Target, the putative restriction endonuclease domain-containing protein from Chloroflexota: MHPRFEVRWITILYMAEAGVLATAAPSEVSAPVVRSVDDMYHVPRDGQKYELIEGELIVSPAGMKHEEVGTELLFLIRSFLAKERLGKVFGSSVGYQLAERILLSPDVSFVRTERLPGGESPEGFGQFAPDLAVEIISPSDSMTTIEDKVELYLKHGAQLVWVINPKLRRATIYRADGSVSVVRGDGMLSGEAVLPGFACALADILQS
Starting design, a 75-residue minibinder and the first baseline: MREPREERLEEILEVLVAYAYDEMGAEKVEPTIEGNRVIVEFTRADDDDEYVFVFDFDEDSDPNNIEFPPMERIR

Structure prediction before any mutation:
Amino acid sequence: MHPRFEVRWITILYMAEAGVLATAAPSEVSAPVVRSVDDMYHVPRDGQKYELIEGELIVSPAGMKHEEVGTELLFLIRSFLAKERLGKVFGSSVGYQLAERILLSPDVSFVRTERLPGGESPEGFGQFAPDLAVEIISPSDSMTTIEDKVELYLKHGAQLVWVINPKLRRATIYRADGSVSVVRGDGMLSGEAVLPGFACALADILQS
Amino acid sequence: MREPREERLEEILEVLVAYAYDEMGAEKVEPTIEGNRVIVEFTRADDDDEYVFVFDFDEDSDPNNIEFPPMERIR
Repeated sequence: MHPRFEVRWITILYMAEAGVLATAAPSEVSAPVVRSVDDMYHVPRDGQKYELIEGELIVSPAGMKHEEVGTELLFLIRSFLAKERLGKVFGSSVGYQLAERILLSPDVSFVRTERLPGGESPEGFGQFAPDLAVEIISPSDSMTTIEDKVELYLKHGAQLVWVINPKLRRATIYRADGSVSVVRGDGMLSGEAVLPGFACALADILQS
Repeated sequence: MREPREERLEEILEVLVAYAYDEMGAEKVEPTIEGNRVIVEFTRADDDDEYVFVFDFDEDSDPNNIEFPPMERIR
């Protein structure tokens, strides 16, 4: 059992950048006090994505470009799954409760059939990490938060995490064994052992 | 058609340096090429630790898909 190594290191990036973007908190209205995943059922319905990391509420405004990229990837994976019944793919409204105080909502996620209770999607949040988690970076995201999410997904059983940056036209692939790939241009995103036989070009989901 | 070795190696170095700055929060990056090995050392703000990742180049290496082992903390 390794201590969480480290999250503090990742957090430093946010603070260095935030000297400029110190998110002058997005509004003067303080966020609701959220201490656990149960409190997440009471967050505002204002079109923003809410996540919980160790009791800290993370708010992600929706962006059209961000959503367009996610929708394209979701379509490609869903189309593949129509022919290969390996599991289920979800969009950005899904929630995965990884701990009492951790709820993550990847922009796209895939769960193998054997991970689903009785082979069916639960009515509430998933009580596990997806096998593939995809985070699509938007201007509102801090890199420390993205890095925290990647670590949390992998720690809780994800095998593959994709971080897609539409602005930089680059993707980073993080694996459970710790290896990393940087993908750009016509480079391929592969489902590997998680989603065998699936691949798409990064350029195709970015649709310049 | 593959680019010449030197051109691909240089491009891979540039991609990894950009990755260090853009996604790893690097404040100072010191790249080195030793033969077929690309070494990227960097530091982050407010952290006394140094980090490195290494890419081993070969004839199949593609600047558009660069795989490397986990980065390591250097003391």

No one has measured binding here; the structures and the effects on binding all come from a structure prediction model.

## Variant 1: E23M, R44K

Both substitutions fall on charged binder residues. Glu23, on the first helix, lies against the target's Met143, forms a salt bridge with its Arg170 and hydrogen-bonds to its Thr172. Arg44, on the second strand, forms a salt bridge with the target's Glu147. The variant is predicted to bind far worse, and the baseline stands. The model settles on no dependable pose, so there are no new contacts to read. A likely factor is charge: methionine cannot pair with Arg170, whereas lysine at least keeps the positive charge facing Glu147.

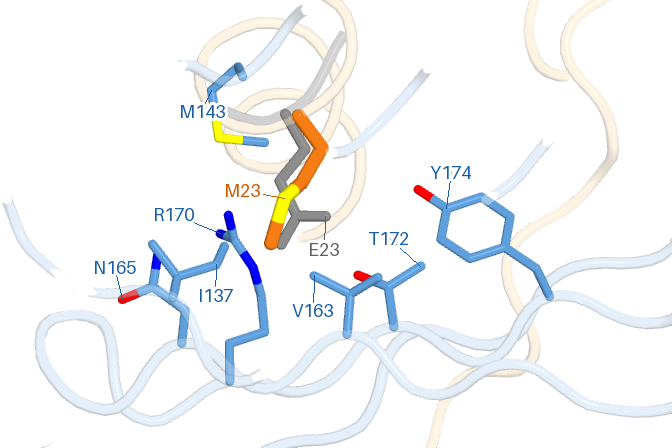
Close-up of E23M laid onto the earlier design's pose, with the old side chain in gray, the new one in orange and target residues including Met143, Arg170 and Thr172 in blue. In every panel, a dashed line is a polar contact in that particular model; only those that persist from model to model count as bonds in the text.

## Variant 2: G25N, F68W

Gly25 sits in a loop and has no lasting contact with the target. Phe68, on the fourth strand, pairs with the target's Val180 through backbone hydrogen bonds, while its ring rests on Val180 and Val182. With asparagine and tryptophan in their places, computed binding goes down sharply, and neither substitution is kept. The predicted complex loses its defined arrangement. Tryptophan is still greasy and aromatic, so its larger size may be the difficulty against the two valines, though the effect of G25N cannot be separated out.

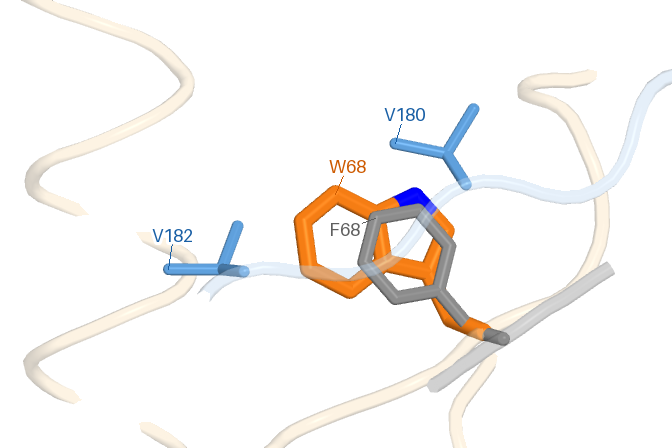
Close-up of F68W beside the target's Val180 and Val182.

## Variant 3: R44F, A45D

Arg44 is replaced again, this time by phenylalanine, and its neighbor Ala45 becomes aspartate. In the baseline, Arg44 makes the salt bridge with the target's Glu147; Ala45, in a loop, touches nothing consistently. The variant ranks far worse, and the baseline is unchanged. No reliable placement of the binder emerges. Phenylalanine removes a positive charge and aspartate adds a negative one, so the pair probably makes this region less welcoming to the acidic Glu147.

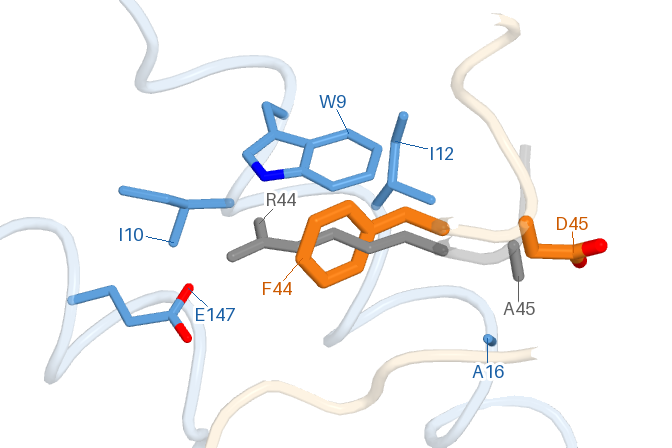
Close-up of R44F and A45D laid onto the earlier design's pose, near the target's Trp9, Ile10 and Glu147.

## Variant 4: D46E, D49E

These two substitutions lengthen acidic side chains while keeping their charge. Asp46, in a loop, only grazes the target's Arg8, and Asp49, on the third strand, has no steady partner. Despite how mild the changes look, the variant comes out far behind in the prediction and is dropped. The model finds no trustworthy pose. The baseline contacts do not explain so large a drop, since neither aspartate contributes much to the interface.

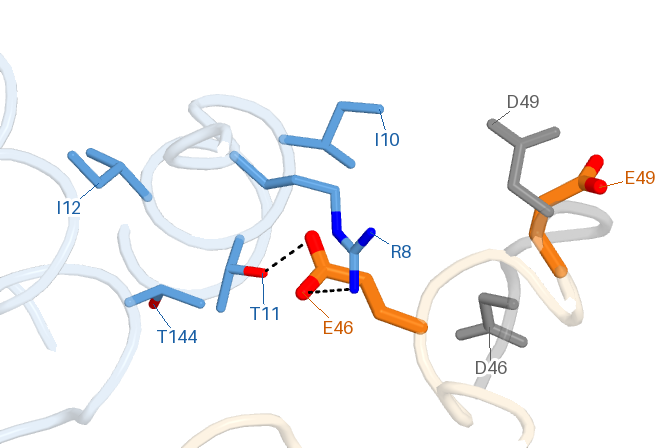
Close-up of D46E and D49E near the target's Arg8, Ile10 and Thr144.

## Variant 5: D22N, N64V

Asp22, on the first helix, lies against the target's Leu168 and Arg170 and forms a salt bridge with Arg170. Asn64, in a loop, is joined to the target's Arg184 by backbone hydrogen bonding, a further hydrogen bond and direct packing. Replacing them with asparagine and valine is predicted to diminish binding greatly, so both original residues stay. The interface is no longer resolved with any confidence. One substitution gives up a negative charge facing an arginine and the other a polar side chain, and either loss could matter.

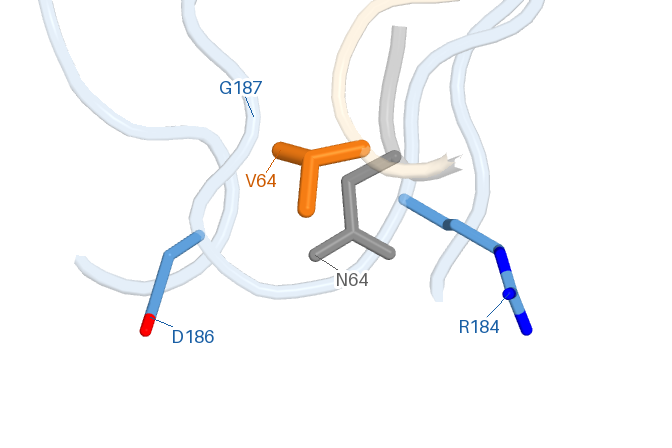
Close-up of N64V laid onto the earlier design's pose, with the target's Arg184, Asp186 and Gly187.

## Variant 6: E23I, R44L

Here both charged positions of the first variant become greasy. Glu23 gives up a side chain that bridges to the target's Arg170, bonds to Thr172 and rests on Met143; Arg44 gives up its salt bridge with the target's Glu147. Computed binding falls by a large margin, and the baseline remains in place. Again, the binder has no well-defined position. Isoleucine may suit Met143, but it offers nothing to pair with the charge of Arg170, and leucine likewise cannot answer Glu147.

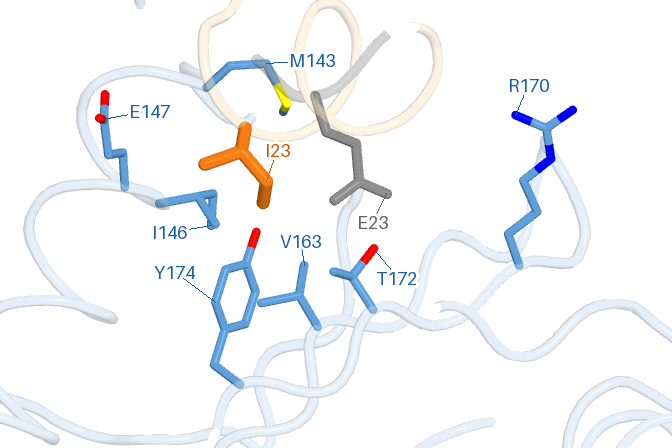
Close-up of E23I near the target's Met143, Arg170, Thr172 and Tyr174.

## Variant 7: A18V, R44L

R44L returns with a different partner. Ala18, on the first helix, comes only into glancing contact with the target's Arg170, and valine adds bulk there. Arg44 again starts from its salt bridge with the target's Glu147. The variant is predicted to bind far worse than the baseline, which is kept. No pose can be relied on. Extra bulk at position 18 and lost charge at position 44 are both plausible contributors, but this pairing cannot tell them apart.

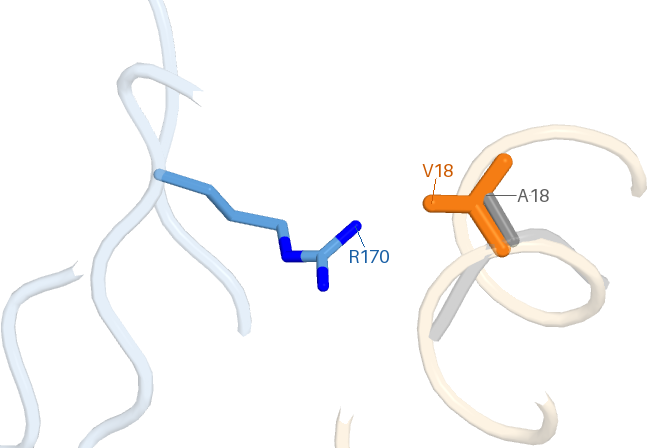
Close-up of A18V laid onto the earlier design's pose, beside the target's Arg170.

## Variant 8: V15D, F68L

Val15, on the first helix, sits against the target's Val182 and Arg184. Phe68 covers Val180 and Val182 and shares backbone hydrogen bonds with Val180. Aspartate and leucine replace them, and the variant ranks far worse; neither is carried forward. The predicted arrangement falls apart. The likely reason is a weaker greasy surface: aspartate brings a charge to the side of Val182, and leucine, though still greasy, is smaller than phenylalanine and lacks its ring.

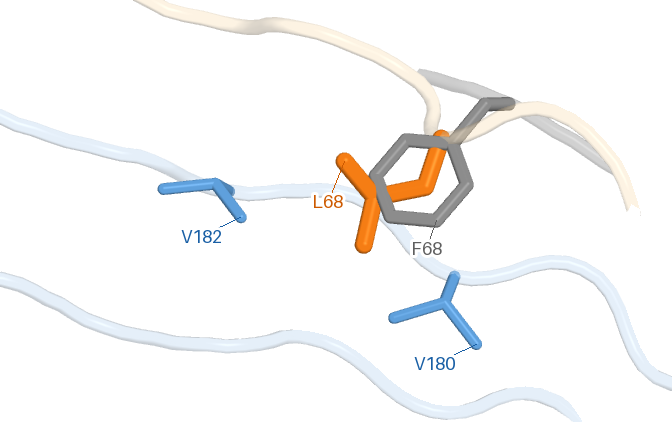
Close-up of F68L beside the target's Val180 and Val182.

## Variant 9: R44N, Y51L

Arg44 now becomes asparagine, which is polar but uncharged, while Tyr51 on the third strand becomes leucine. Arg44 holds the salt bridge with the target's Glu147; Tyr51 has no lasting target contact. Computed binding is about level with the baseline, which stays as it is. Asn44 and Leu51 both lack steady contacts, and Phe68 no longer rests on the target's Val182. The salt bridge to Glu147 therefore seems dispensable in this pairing, so its loss alone is a poor explanation for the collapse of other Arg44 variants.

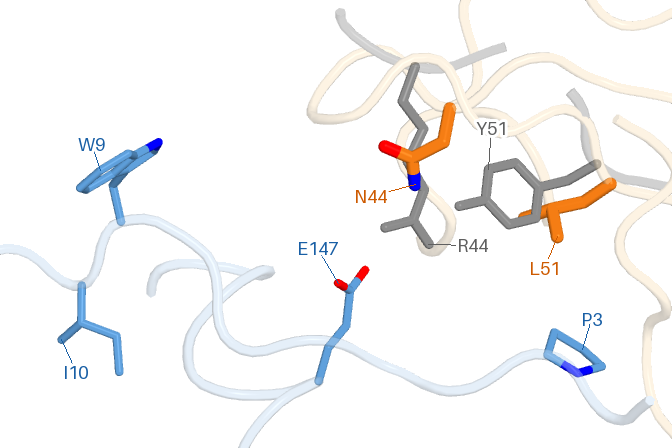
Close-up of R44N and Y51L near the target's Pro3, Trp9, Ile10 and Glu147.

## Variant 10: D22Y, N64D

Asp22, which bridges to the target's Arg170 and also lies against Leu168, becomes tyrosine. Asn64, bound to the target's Arg184 through both hydrogen bonds and packing, becomes aspartate. The prediction places this variant far behind, and both substitutions are discarded. No settled complex is left to examine. Tyrosine cannot supply the negative charge that faces Arg170, which probably hurts. Aspartate should tolerate a neighboring arginine, so simple charge does not account for any harm from N64D.

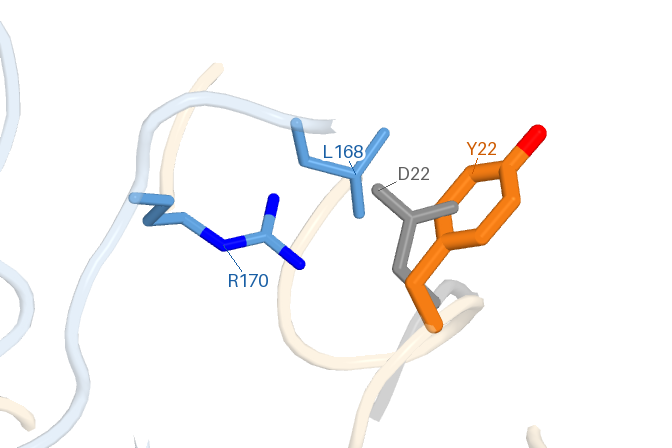
Close-up of D22Y laid onto the earlier design's pose, with the target's Leu168 and Arg170.

## Variant 11: F42L, F68Y

Phe42, on the second strand, has no steady contact with the target, whereas Phe68 rests on Val180 and Val182 and bonds to Val180 through its backbone. The substitutions trim the first to leucine and add a hydroxyl group to the second. Binding is predicted to be far worse, and the baseline keeps both phenylalanines. The model cannot place the binder convincingly. The added hydroxyl may sit poorly against two greasy valines, but F42L could also contribute.

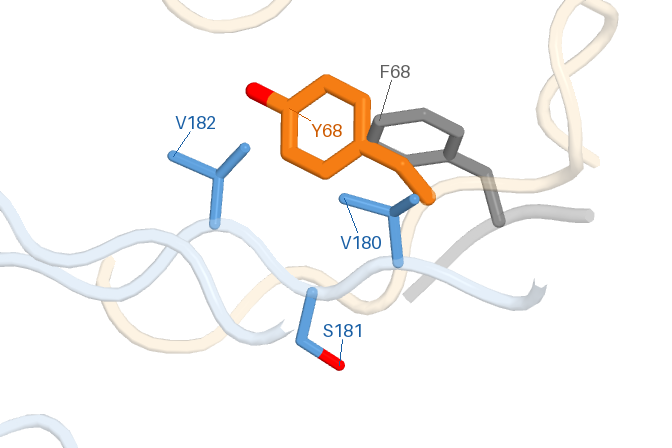
Close-up of F68Y laid onto the earlier design's pose, near the target's Val180, Ser181 and Val182.

## Variant 12: R44I, N64W

Arg44 and its salt bridge to the target's Glu147 give way to isoleucine. Asn64, which hydrogen-bonds to the target's Arg184 and lies against it, gives way to tryptophan. The variant ranks far worse, so the baseline does not change. Its interface is too uncertain to describe. Tryptophan is much larger than asparagine and less polar, a probable mismatch for a position that relies on hydrogen bonds, though R44I may share the blame.

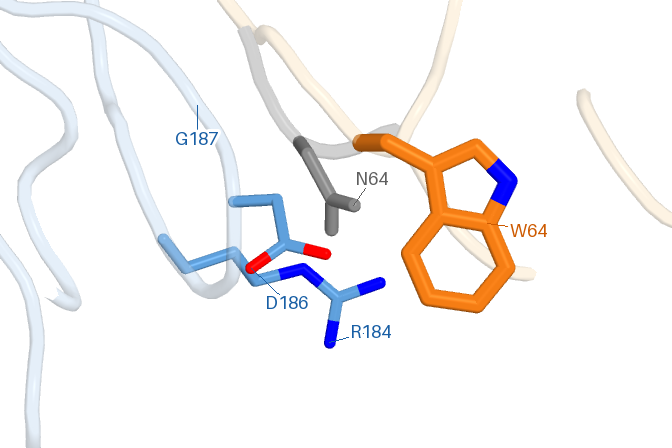
Close-up of N64W laid onto the earlier design's pose, with the target's Arg184, Asp186 and Gly187.

## Variant 13: A18G, Y51F

Both substitutions remove a little: a methyl group from Ala18 on the first helix, which only skims the target's Arg170, and a hydroxyl group from Tyr51 on the third strand, which has no steady target contact. Computed binding nevertheless goes down heavily, and neither change is adopted. The pose is lost to uncertainty. The known contacts offer no explanation, because neither original side chain does much at the interface.

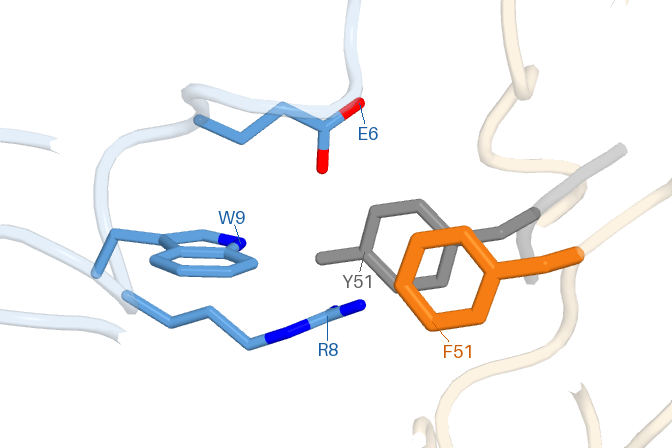
Close-up of Y51F near the target's Glu6, Arg8 and Trp9.

## Variant 14: D46S, P70A

Asp46, the loop residue that lightly meets the target's Arg8, becomes serine. Pro70, in a loop near the end of the chain, lies against the target's Gly178 and becomes alanine. This variant ranks better, and both substitutions pass into a new baseline. Ala70 still rests on Gly178, while Ser46 has no lasting contact. Elsewhere, Tyr19 now also lies against the target's Tyr174 and Arg44 gains a salt bridge with Glu151, while Glu11 loses its packing on Arg184 and Phe68 its packing on Val182. Small alanine evidently suits the glycine, but the gain cannot be assigned to either substitution.

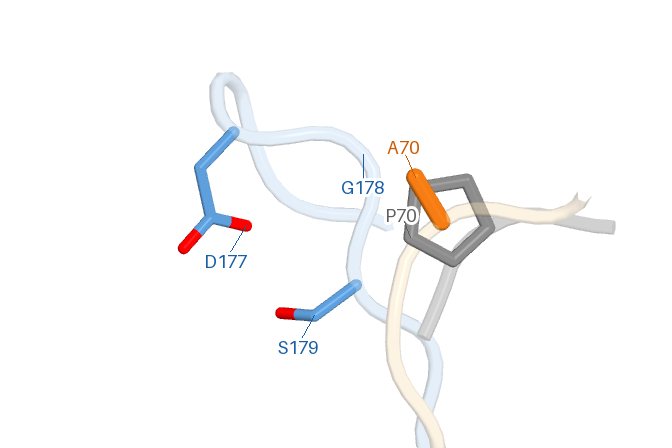
Close-up of P70A near the target's Asp177, Gly178 and Ser179.

## Variant 15: E23V, E67R

In the new baseline, Glu23 pairs with the target's Arg170 and hydrogen-bonds to Thr172 and Tyr174. Glu67, on the fourth strand, forms a salt bridge with the target's Arg175. Valine and arginine replace them, and the variant is predicted to bind worse, so the baseline holds. The pose shifts: Val23 rests on Tyr174 and Val180, and Arg67 reaches Phe5, Asp177 and Ser179 but crowds the like-charged Arg175. Tyr19 trades its contacts with Thr172 and Tyr174 for Trp9. Lost charge pairing at position 23 and repulsion at position 67 are the likely costs.

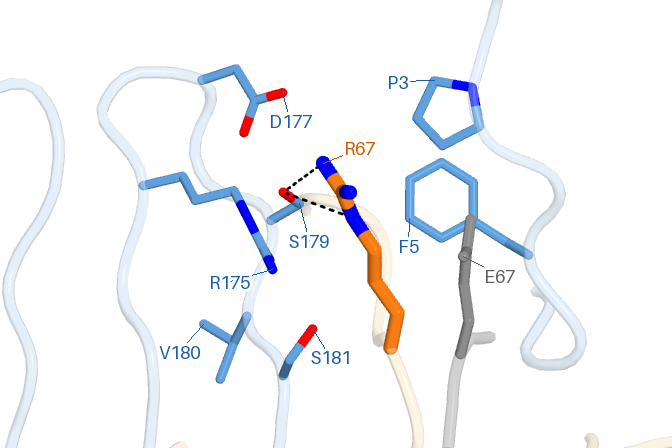
Close-up of E67R with the old binder laid onto the new pose, near the target's Phe5, Arg175, Asp177 and Ser179.

## Variant 16: A18G, E67T

A18G reappears, now beside a substitution that replaces Glu67 with threonine. Ala18 still only skims the target's Arg170, and Glu67 still bridges to Arg175. The variant comes out ahead in the prediction, and both substitutions join the baseline. Thr67 exchanges the salt bridge for a hydrogen bond to the target's Ser181, and Gly18 stays at the edge of Arg170. Glu11 again lies against Arg184 and Glu23 against Thr172, although the binder's Asp62 now sits near the like-charged Asp186. A short polar side chain appears to suit position 67, but A18G may also help.

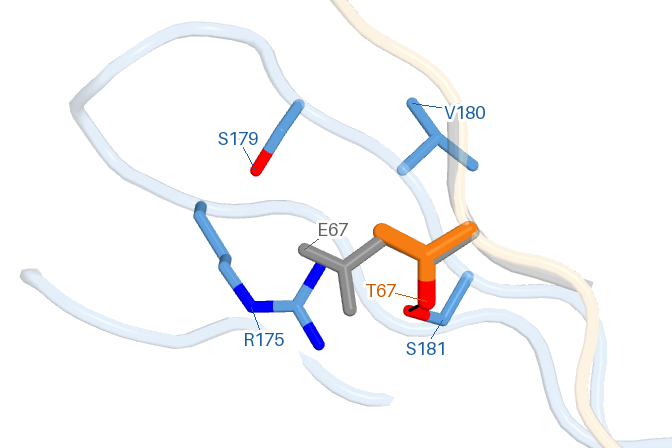
Close-up of E67T near the target's Arg175, Ser179, Val180 and Ser181.

## Variant 17: N65Q, F68M

Asn65, on the fourth strand, makes slight contact with the target's Ser181, Val182 and Val183. Phe68 rests on Val180 and shares backbone hydrogen bonds with it. Glutamine and methionine take their places, and the variant is predicted to bind far worse, leaving the baseline intact. The side chain of Gln65 hydrogen-bonds to the backbone of the target's Met188, and Met68 keeps the Val180 contacts and adds Val182. However, Glu11 loses its packing on Arg184, and Tyr19 loses its hydrogen bond to Tyr174 and its packing on Val182. Those losses may contribute, but the local contacts alone do not explain the drop.

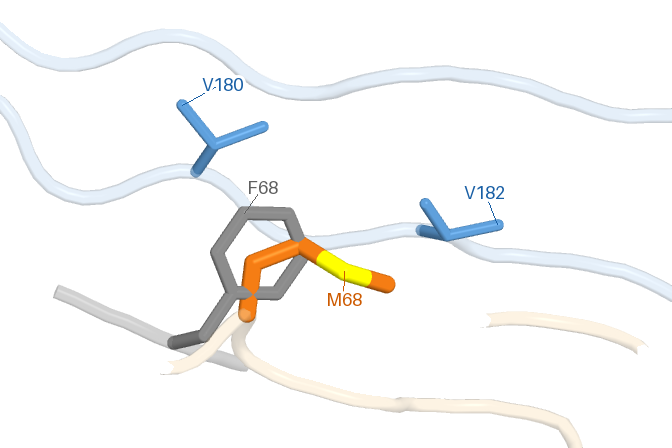
Close-up of F68M beside the target's Val180 and Val182.

## The final design

The best design overall is the baseline left by variant 16, which carries A18G, D46S, E67T and P70A. It is predicted to bind far better than the starting design, with a confidently placed interface.

Final design: MREPREERLEEILEVLVGYAYDEMGAEKVEPTIEGNRVIVEFTRASDDDEYVFVFDFDEDSDPNNITFPAMERIR

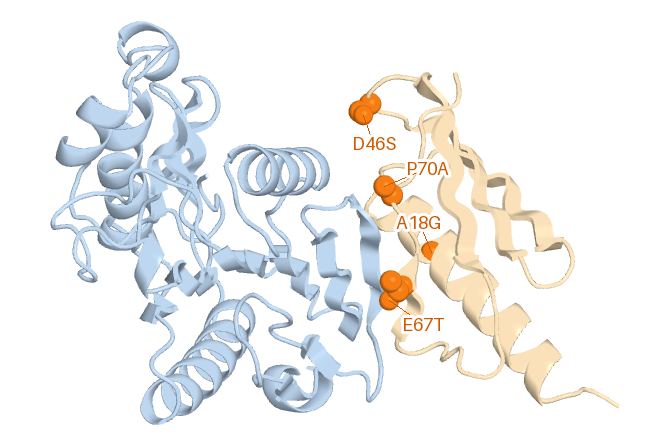
The whole final complex, with the target in pale blue, the binder in pale orange and the side chains that differ from the starting design as orange spheres.

## What this target wants from a binder

The predictions favor a first helix that meets the target's arginines with acid. Asp22 and Glu23 both pair with Arg170, and every variant that replaces either with an uncharged residue ranks worse, though always alongside a second substitution. Between the charges, greasy and aromatic contact matters too: Val15 and Tyr19 lie against Val182, and the one variant that puts a charge at position 15 fares badly. Glu11 pairs with Arg184 but is never varied.

On the fourth strand, phenylalanine is favored at position 68, beside Val180. Larger, smaller, more polar and more flexible replacements all appear in variants that fall far behind, although none is tested alone. At position 67, a small polar threonine near Ser181 looks better than arginine, which crowds Arg175.

In the loops, asparagine at position 64 is worth keeping for its hydrogen bonds to Arg184, while alanine is well accepted at position 70 against Gly178. Position 44 is less clear. Arginine can pair with Glu147, and greasy replacements appear only in poor variants, yet asparagine holds level in its one pairing.

The advice, then, is to keep acids facing Arg170, keep Phe68 and Asn64, and avoid placing positive charge near Arg175. Residues outside the interface also deserve caution, since some mild changes there accompany large predicted losses that the contacts do not explain.